Q: The target is a probable thioesterase protein, with this sequence: MSVDDRPLASFRVSMRDIDIYGHVHNSVYLDYCEDAVVEFLRHREILGHFRHTTSGVAYHVKKAEITFHNPIDVDDVVEAKVAVEKIGRTSLAFTIELFRRRDGAHCATAGLVWVCVALSDSRPTPIPEATRAALSQG

The starting minibinder is: GRTISFSSSENPEQQVYRMTVVEGDTTTTATLVKDKSGRITITVVLEGENGFTFAEGKALYKDAVAKIKAYFRRVTRERGEDDEANEKALNKV

The two are predicted to dock like this:
């Protein structure tokens, strides 16, 4: 879909993201990625499918991969692009690209795989059909 | 049981440093690449057969980055590389 080329989320690096030596705390990139996926789902008005109180299932992280390409400085704004990479029977894969707004540099590539689990025992369960249909509209 | 392994290799284009931790059904792999210009990239892959919470993932990620950086520092120091230049490159990741 052509409108999916636009950044869906942006985050300004803050002083609380930086340690006392001026380094972006490594876990902050995971936070940006998770927030970006949530914002992607919110923008598509399907976030409710991923809340256990409305969907009857929960999602856990099965795999996370992050590769860093270019540095991000304290005053940068980070822009995120998210896409659904794969919809499996019980798993859902997203790709996330992070960019630095001031010059458009590609700063990180990430992959997140969520697994749909049953609330009763946290074991993998098929993604609900309504959720699969909603995700496929992209 | 927990298993941790480290390895390194190099060619004219890059140095590659790798760590793998296997604990229960979770595997964490960190790869650090230093290219010929001295730029460092780090890739961390976390994988759990039965999944893990986001909080667990963040902890594993932090630990993996710390360990691969420490391994890189130890190997390059023993090899007599410029610690200041390497530390500057590490600070960008």
């Amino acid at each position: 879909m052509s409108v999916d080329d636009r950044p869906l989320a942006s985050f300004r690096v803050s002083m609380r993201d930086i340690d006392i030596y001026g380094h972006v705390h490594n876990s902050v990139y995971l936070d940006y990625c998770e927030d970006a996926v949530v914002e992607f789902l919110r923008h598509r008005e399907i976030l409710g499918h991923f809340r256990h109180t409305t969907s009857g299932v929960a999602y856990h992280v099965k795999k996370a991969e992050i590769t860093f390409h270019n540095p991000i400085d304290v005053d940068d704004v980070v822009e995120a692009k998210v896409a659904v990479e794969k919809i499996g029977r019980t798993s859902l894969a997203f790709t996330i690209e992070l960019f630095r707004r001031r010059d458009g540099a590609h700063c990180a590539t990430a992959g997140l795989v969520w697994v749909c689990v049953a609330l009763s025992d946290s074991r993998p369960t098929p993604i609900p059909e309504a959720t699969r249909a909603a995700l496929s509209q992209g | 049981g927990r298993t941790i392994s480290f390895s390194s290799s190099e060619n004219p284009e890059q140095q590659v440093y790798r760590m793998t931790v296997v604990e229960g059904d979770t595997t964490t792999t960190a790869t650090l690449v230093k290219d010929k210009s001295g730029r460092i990239t780090i890739t961390v892959v976390l994988e759990g057969e039965n999944g893990f919470t986001f909080a667990e993932g963040k902890a594993l990620y932090k630990d993996a980055v710390a360990k691969i950086k420490a391994y890189f520092r130890r190997v390059t120091r023993e090899r007599g590389e410029d610690d200041e230049a390497n530390e500057k490159a590490l600070n960008k990741v």

A: Every structure and every effect on binding described here is computed, not measured.

Q: What does the binder swap E49→Q do?

A: E49 sits in a loop and only grazes target K62. The swap is predicted to be neutral. Glutamine grazes the same lysine, suggesting that the charge matters little here. Binder R39 gains a hydrogen bond to the backbone of target H69, but the starting sequence remains the working design.

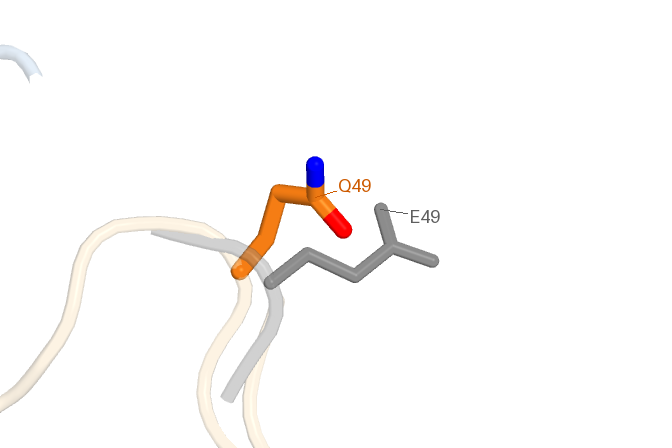
E49→Q is shown with the old side chain gray and the new one orange; target residues, blue in close-ups, are too distant to appear. The close-ups each come from a single predicted structure, whose polar contacts are dashed; some don't hold up in repeat predictions, and the text doesn't count them.

Q: What about V44→N together with K58→G?

A: V44, in binder strand 4, forms a backbone hydrogen bond with target I66, and K58, in helix 1, forms a salt bridge with target D31. The pair is predicted to be severely damaging. The variant cannot be placed reliably on the target, so its contacts are unknown. Glycine cannot form the salt bridge and may loosen the helix, while asparagine suits strands poorly; either could be responsible.

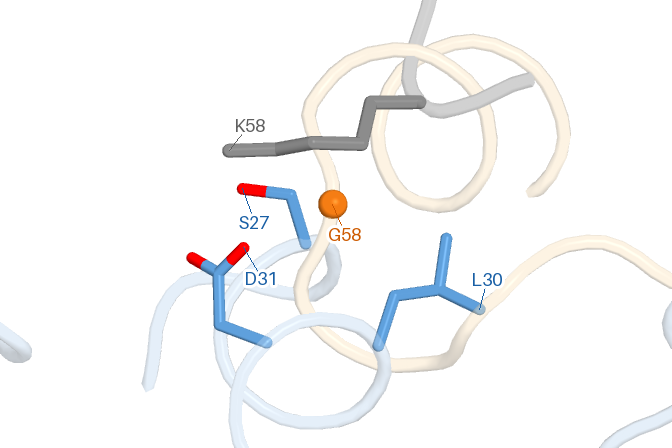
K58→G is shown near target S27, L30 and D31, with the variant laid onto the working design's pose.

Q: How does E47→Q fare?

A: E47, in strand 4, rests against target K63. The swap is predicted to be tolerated, though it is not kept. Glutamine holds the same contact, which apparently needs no negative charge.

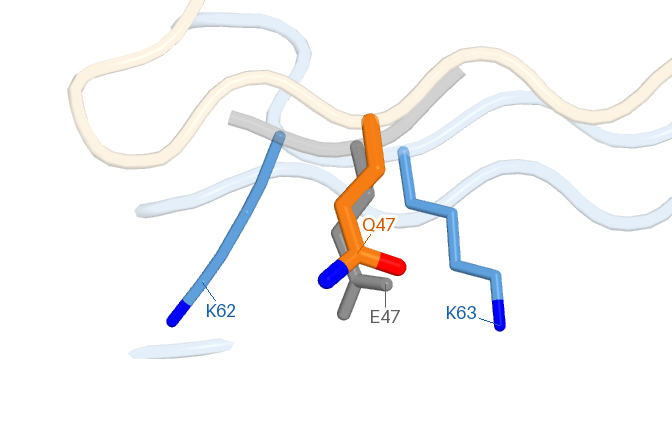
E47→Q is shown beside target K62 and K63.

Q: And E47→D, shortening that neighbor of target K63?

A: The modelled interface is about as good as before, and E47 stays. Aspartate only skims target K62 and K63. Binder E49 gains a backbone hydrogen bond to target K62, while binder Y61 loses touch with target L30. Close contact from position 47 seems dispensable.

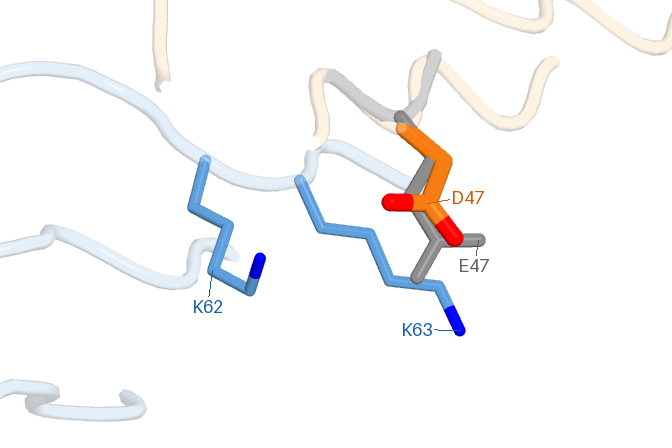
E47→D is shown beside target K62 and K63.

Q: What happens with K92→A?

A: K92, in helix 2, brushes target P71. The swap is predicted to be neutral and is set aside. Alanine lightly touches target N70 and P71, and binder K69 gains a hydrogen bond to target N26. The original lysine probably contributes little.

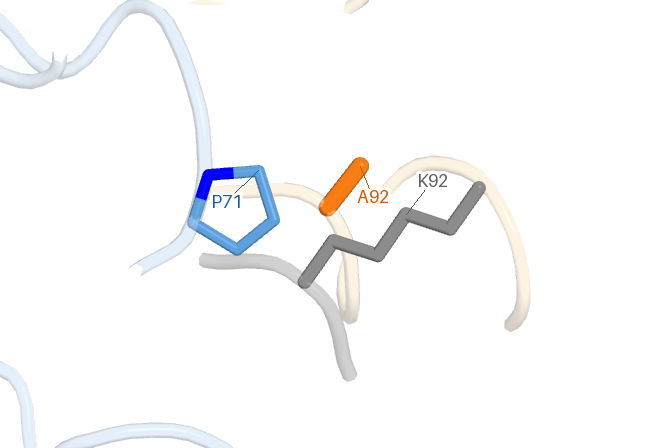
K92→A is shown near target P71.

Q: What does V45→H change?

A: V45, in strand 4, lies against target K63 and E65. Histidine is predicted to be tolerated, but valine stays. A hydrogen bond to target E65 replaces the packing, perhaps an even trade, and binder R39 gains hydrogen bonds to target H69 and N70.

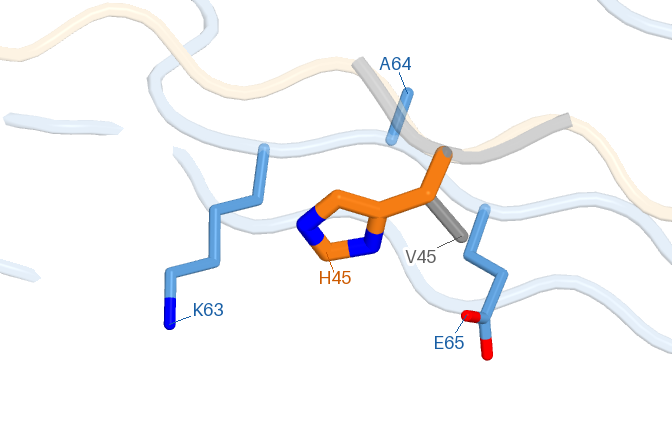
V45→H is shown with target K63, A64 and E65.

Q: And L46→I?

A: L46, also in strand 4, pairs its backbone with target A64. The modelled interface improves, and this variant becomes the working design. Isoleucine keeps that bond, while binder F52 gains contact with target K63 and binder K62 loses contact with target S27. Beta-branched side chains favor strands, so isoleucine may steady the pairing.

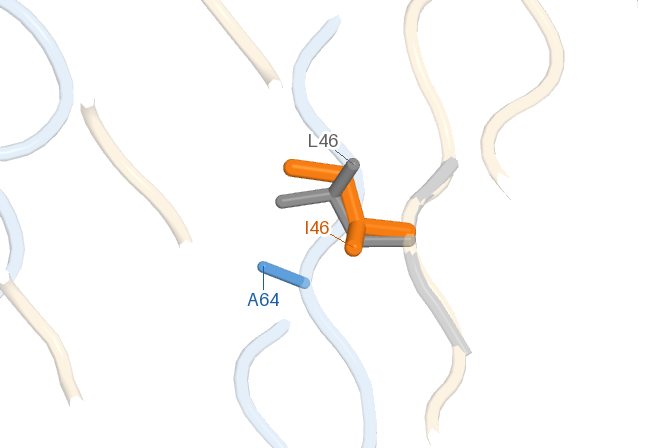
L46→I is shown opposite target A64.

Q: What comes of combining I42→V and I46→D?

A: These strand residues make backbone hydrogen bonds to target F68 and A64, respectively. The combination is predicted to be deleterious. D46 keeps its bond, but V42 only skims target I66, T67 and F68. Binder F52, Y61 and N91 lose their respective contacts with target K63, N26 and H23. Aspartate may unsettle the strand, although this variant cannot separate the two swaps.

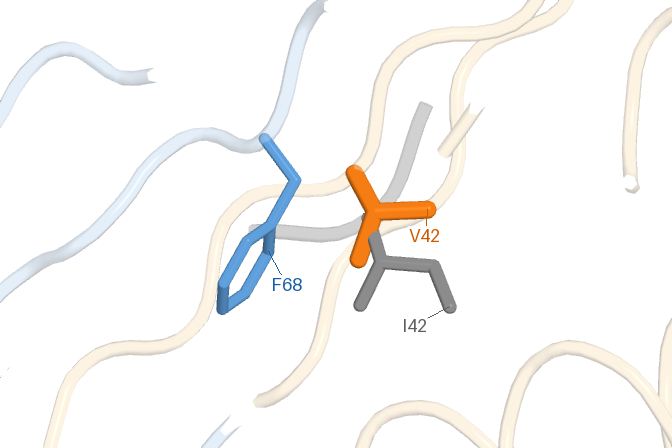
I42→V is shown beside target F68.

Q: How about I42→L alone?

A: I42 holds target F68 through its backbone. The swap is predicted to be beneficial and joins the working design. Leucine keeps the bond and also settles against F68, while binder R39 gains a hydrogen bond to the backbone of target H69. Leucine's shape may fit beside the aromatic ring better than isoleucine's.

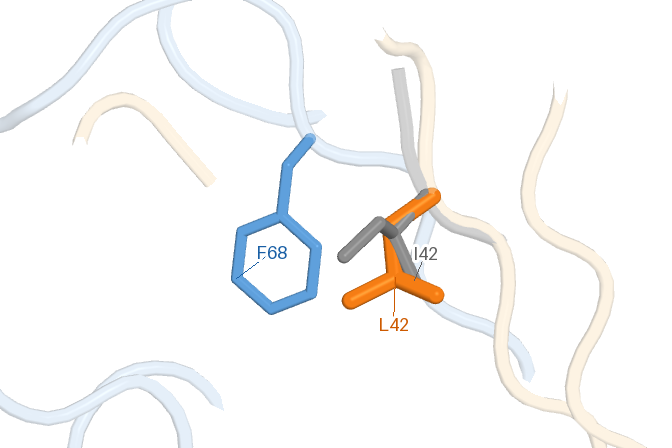
I42→L is shown beside target F68.

Q: What do T43→L and N91→D do together?

A: T43, in strand 4, touches target E65 and hydrogen-bonds to target T67. N91, in helix 2, touches target Y21 and has a backbone hydrogen bond with target H23. The modelled interaction gets weaker, so neither swap is kept. L43 contacts both of threonine's partners without the hydrogen bond, and D91 has no lasting target contact. Either loss could explain the result.

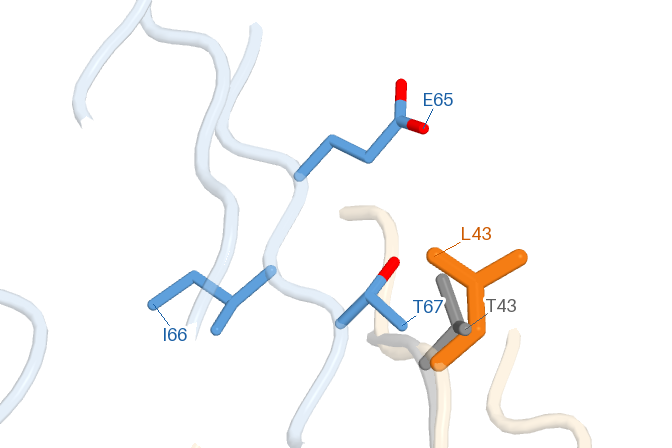
T43→L is shown with target E65, I66 and T67.

Q: What about F54→L?

A: F54, in helix 1, leans on target L30, D31 and E34. The swap is predicted to be advantageous and is carried forward. Leucine's contact here narrows to target L30. A smaller hydrophobic side chain may suit that leucine without pressing a ring against the acidic residues nearby.

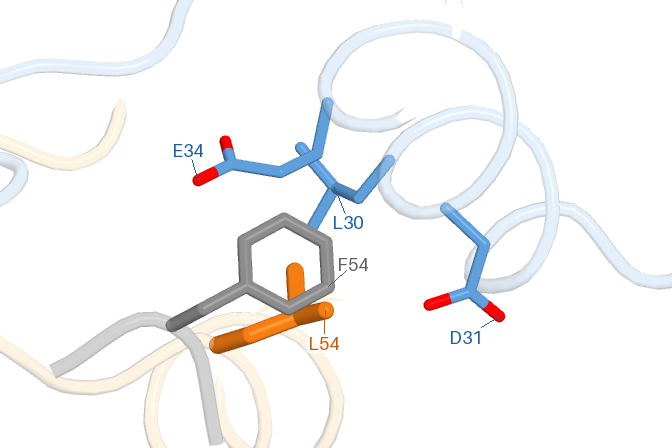
F54→L is shown with target L30, D31 and E34.

Q: What if L42→I restores the earlier residue?

A: L42 meets target F68 through both packing and a backbone bond. The modelled interface deteriorates, so leucine stays. Isoleucine retains only the bond, in keeping with the earlier comparison of these two residues.

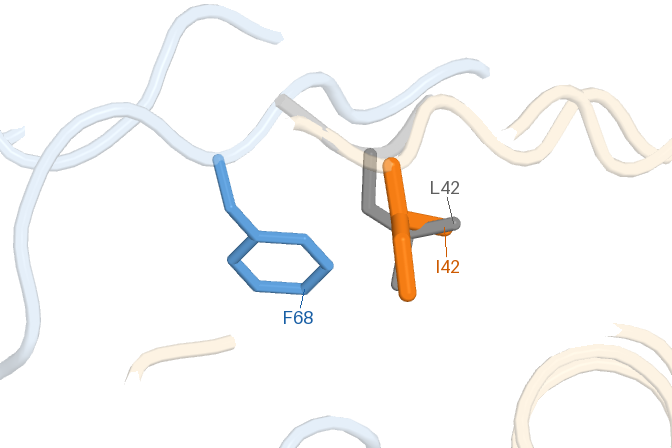
L42→I is shown beside target F68.

Q: And L42→V, at that same contact with target F68?

A: This is predicted to be neutral, leaving the working design unchanged. Valine also retains only the backbone bond, so packing against F68 cannot be the whole explanation. New contacts from binder F52 to target A64 and from binder K92 to target P71 may compensate.

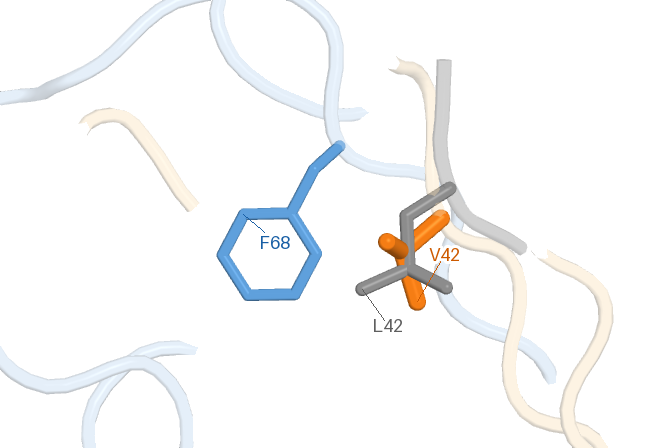
L42→V is shown beside target F68.

Q: How does G48→A with Y61→V fare?

A: Binder G48, in strand 4, pairs its backbone with target K62. Binder Y61, in helix 1, spans target N26, S27, L30, I66 and F68. The modelled interaction gets stronger, and both swaps enter the working design. Alanine keeps the bond, valine touches only target N26, S27 and L30, and binder F52 gains contact with target A64. Alanine may stiffen the strand, or valine may let the helix sit more comfortably; neither can be credited alone.

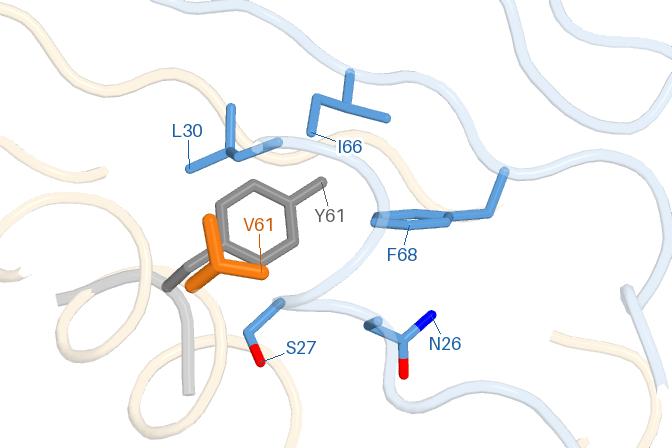
Binder Y61→V is shown with target N26, S27, L30, I66 and F68.

Q: What about L42→I together with V61→L in the binder?

A: L42 rests against target F68, and binder V61 against target N26, S27 and L30. The pair is predicted to be tolerated but is not adopted. I42 again keeps only its backbone bond, while L61 touches target S27, L30 and F68. Reaching F68 from the helix might offset the contact lost from the strand.

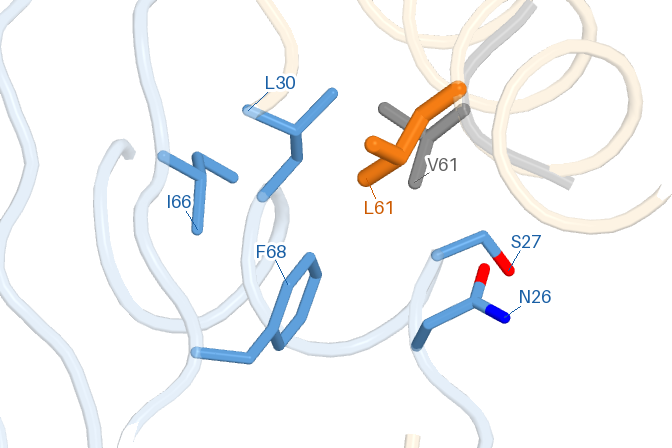
Binder V61→L is shown with target N26, S27, L30, I66 and F68.

Q: What does A48→V do?

A: A48 shares a backbone hydrogen bond with target K62. The modelled interface holds level, and alanine stays. Valine keeps the bond; binder L54 gains contact with target D31 as binder F52 loses target A64. The extra bulk seems to add nothing.

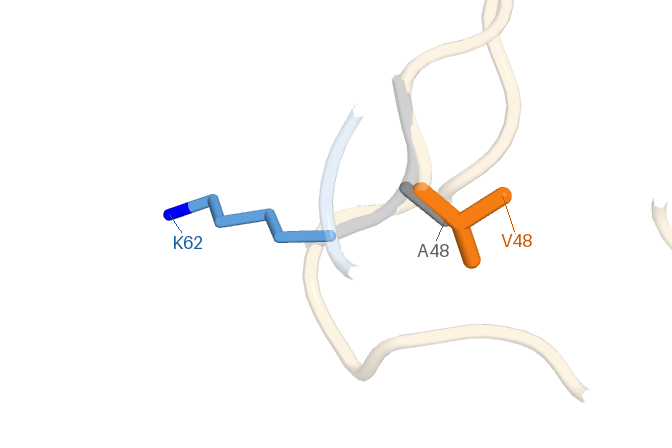
A48→V is shown beside target K62.

Q: And T3→S?

A: T3, in strand 1, has no persistent contact with the target. The swap is predicted to be neutral and is not kept. Serine makes no steady contact either, which probably explains the result.

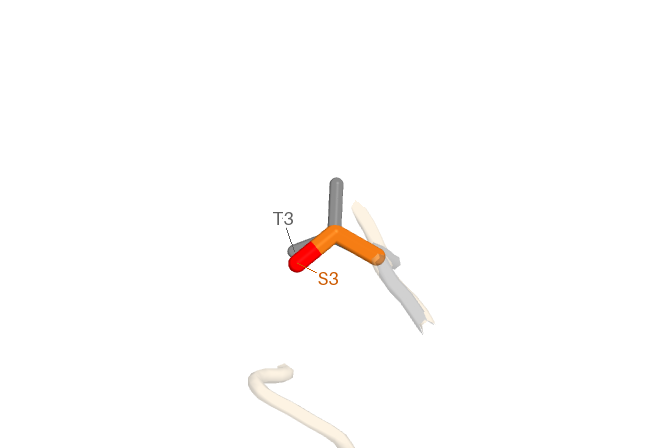
T3→S is shown with no target residue near enough to draw.

Q: How about V65→E in the binder?

A: V65, in helix 1, touches target N26. Glutamate is predicted to be tolerated, and the working design stays as it is. It keeps the contact and adds a hydrogen bond to N26, while binder L54 reaches target D31. The cost of drawing a charged group out of water may cancel the gain.

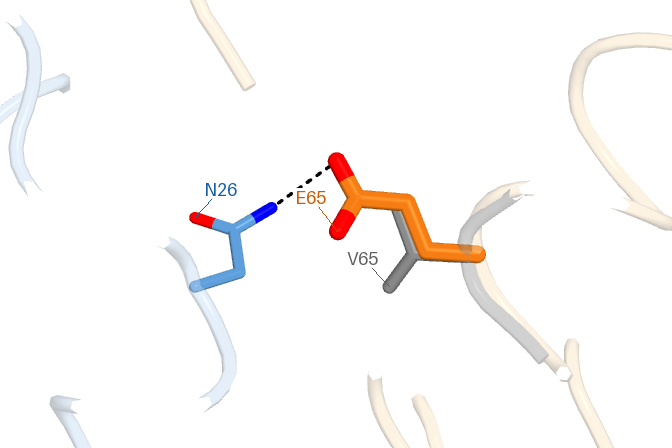
Binder V65→E is shown beside target N26.

Q: What happens with I46→Y plus V65→K?

A: I46 pairs its backbone with target A64, and V65 lies against target N26. The modelled interface deteriorates sharply. Y46 keeps the bond and adds packing with target L30 and A64, and binder K65 touches and hydrogen-bonds to target N26. However, binder T43, V45 and V61 lose packing with target T67, K63 and N26, respectively. The bulky tyrosine may wedge the surfaces apart, though a role for lysine cannot be excluded.

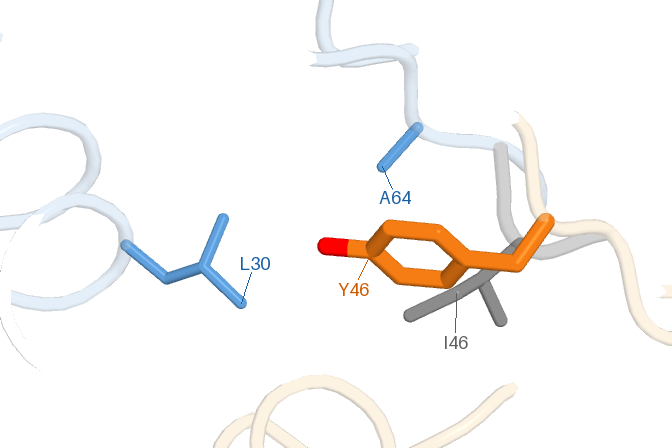
I46→Y is shown with target L30 and A64.

Q: Which design ranks highest overall?

A: The working design carrying I42→L, L46→I, G48→A, F54→L and Y61→V does. Its modelled interface is far better than the starting one and is predicted with confidence.

Its sequence is: GRTISFSSSENPEQQVYRMTVVEGDTTTTATLVKDKSGRITLTVVIEAENGFTLAEGKALVKDAVAKIKAYFRRVTRERGEDDEANEKALNKV

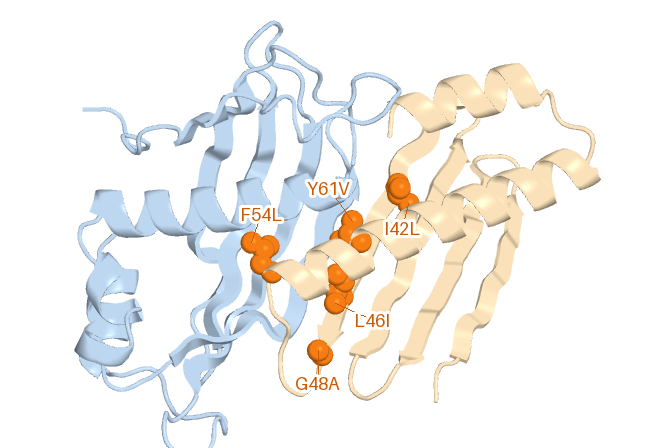
The final complex is shown with the target pale blue, the binder pale orange and the side chains that differ from the start as orange spheres.

Q: What does this target want from a binder?

A: The predictions favor a strand paired with the target's own. Binder positions 42, 44, 46 and 48 make backbone hydrogen bonds to target F68, I66, A64 and K62, and binder F52 extends the pairing to target V61. Modest hydrophobic side chains suit this strand: leucine or valine over isoleucine at 42, and isoleucine over leucine at 46. The best design also has valine at 44, threonine at 43 bonding to target T67, and alanine at 48, where valine is tolerated.

Against the target's helix, the predictions favor leucine over phenylalanine at binder 54 and, alongside A48, valine at binder 61. Binder K58 supplies a salt bridge to target D31, while further along, binder N91 and V93 meet target H23 and F68. The single swaps at binder 3, 45, 47, 49, 65 and 92 change little, even when they add hydrogen bonds.

The combinations to avoid in the binder are V44→N with K58→G and I46→Y with V65→K, followed by I42→V with I46→D and T43→L with N91→D. Blame within each pair is uncertain, but together these predictions favor keeping 44 and 46 compact and nonpolar and preserving the existing salt bridge and hydrogen bonds.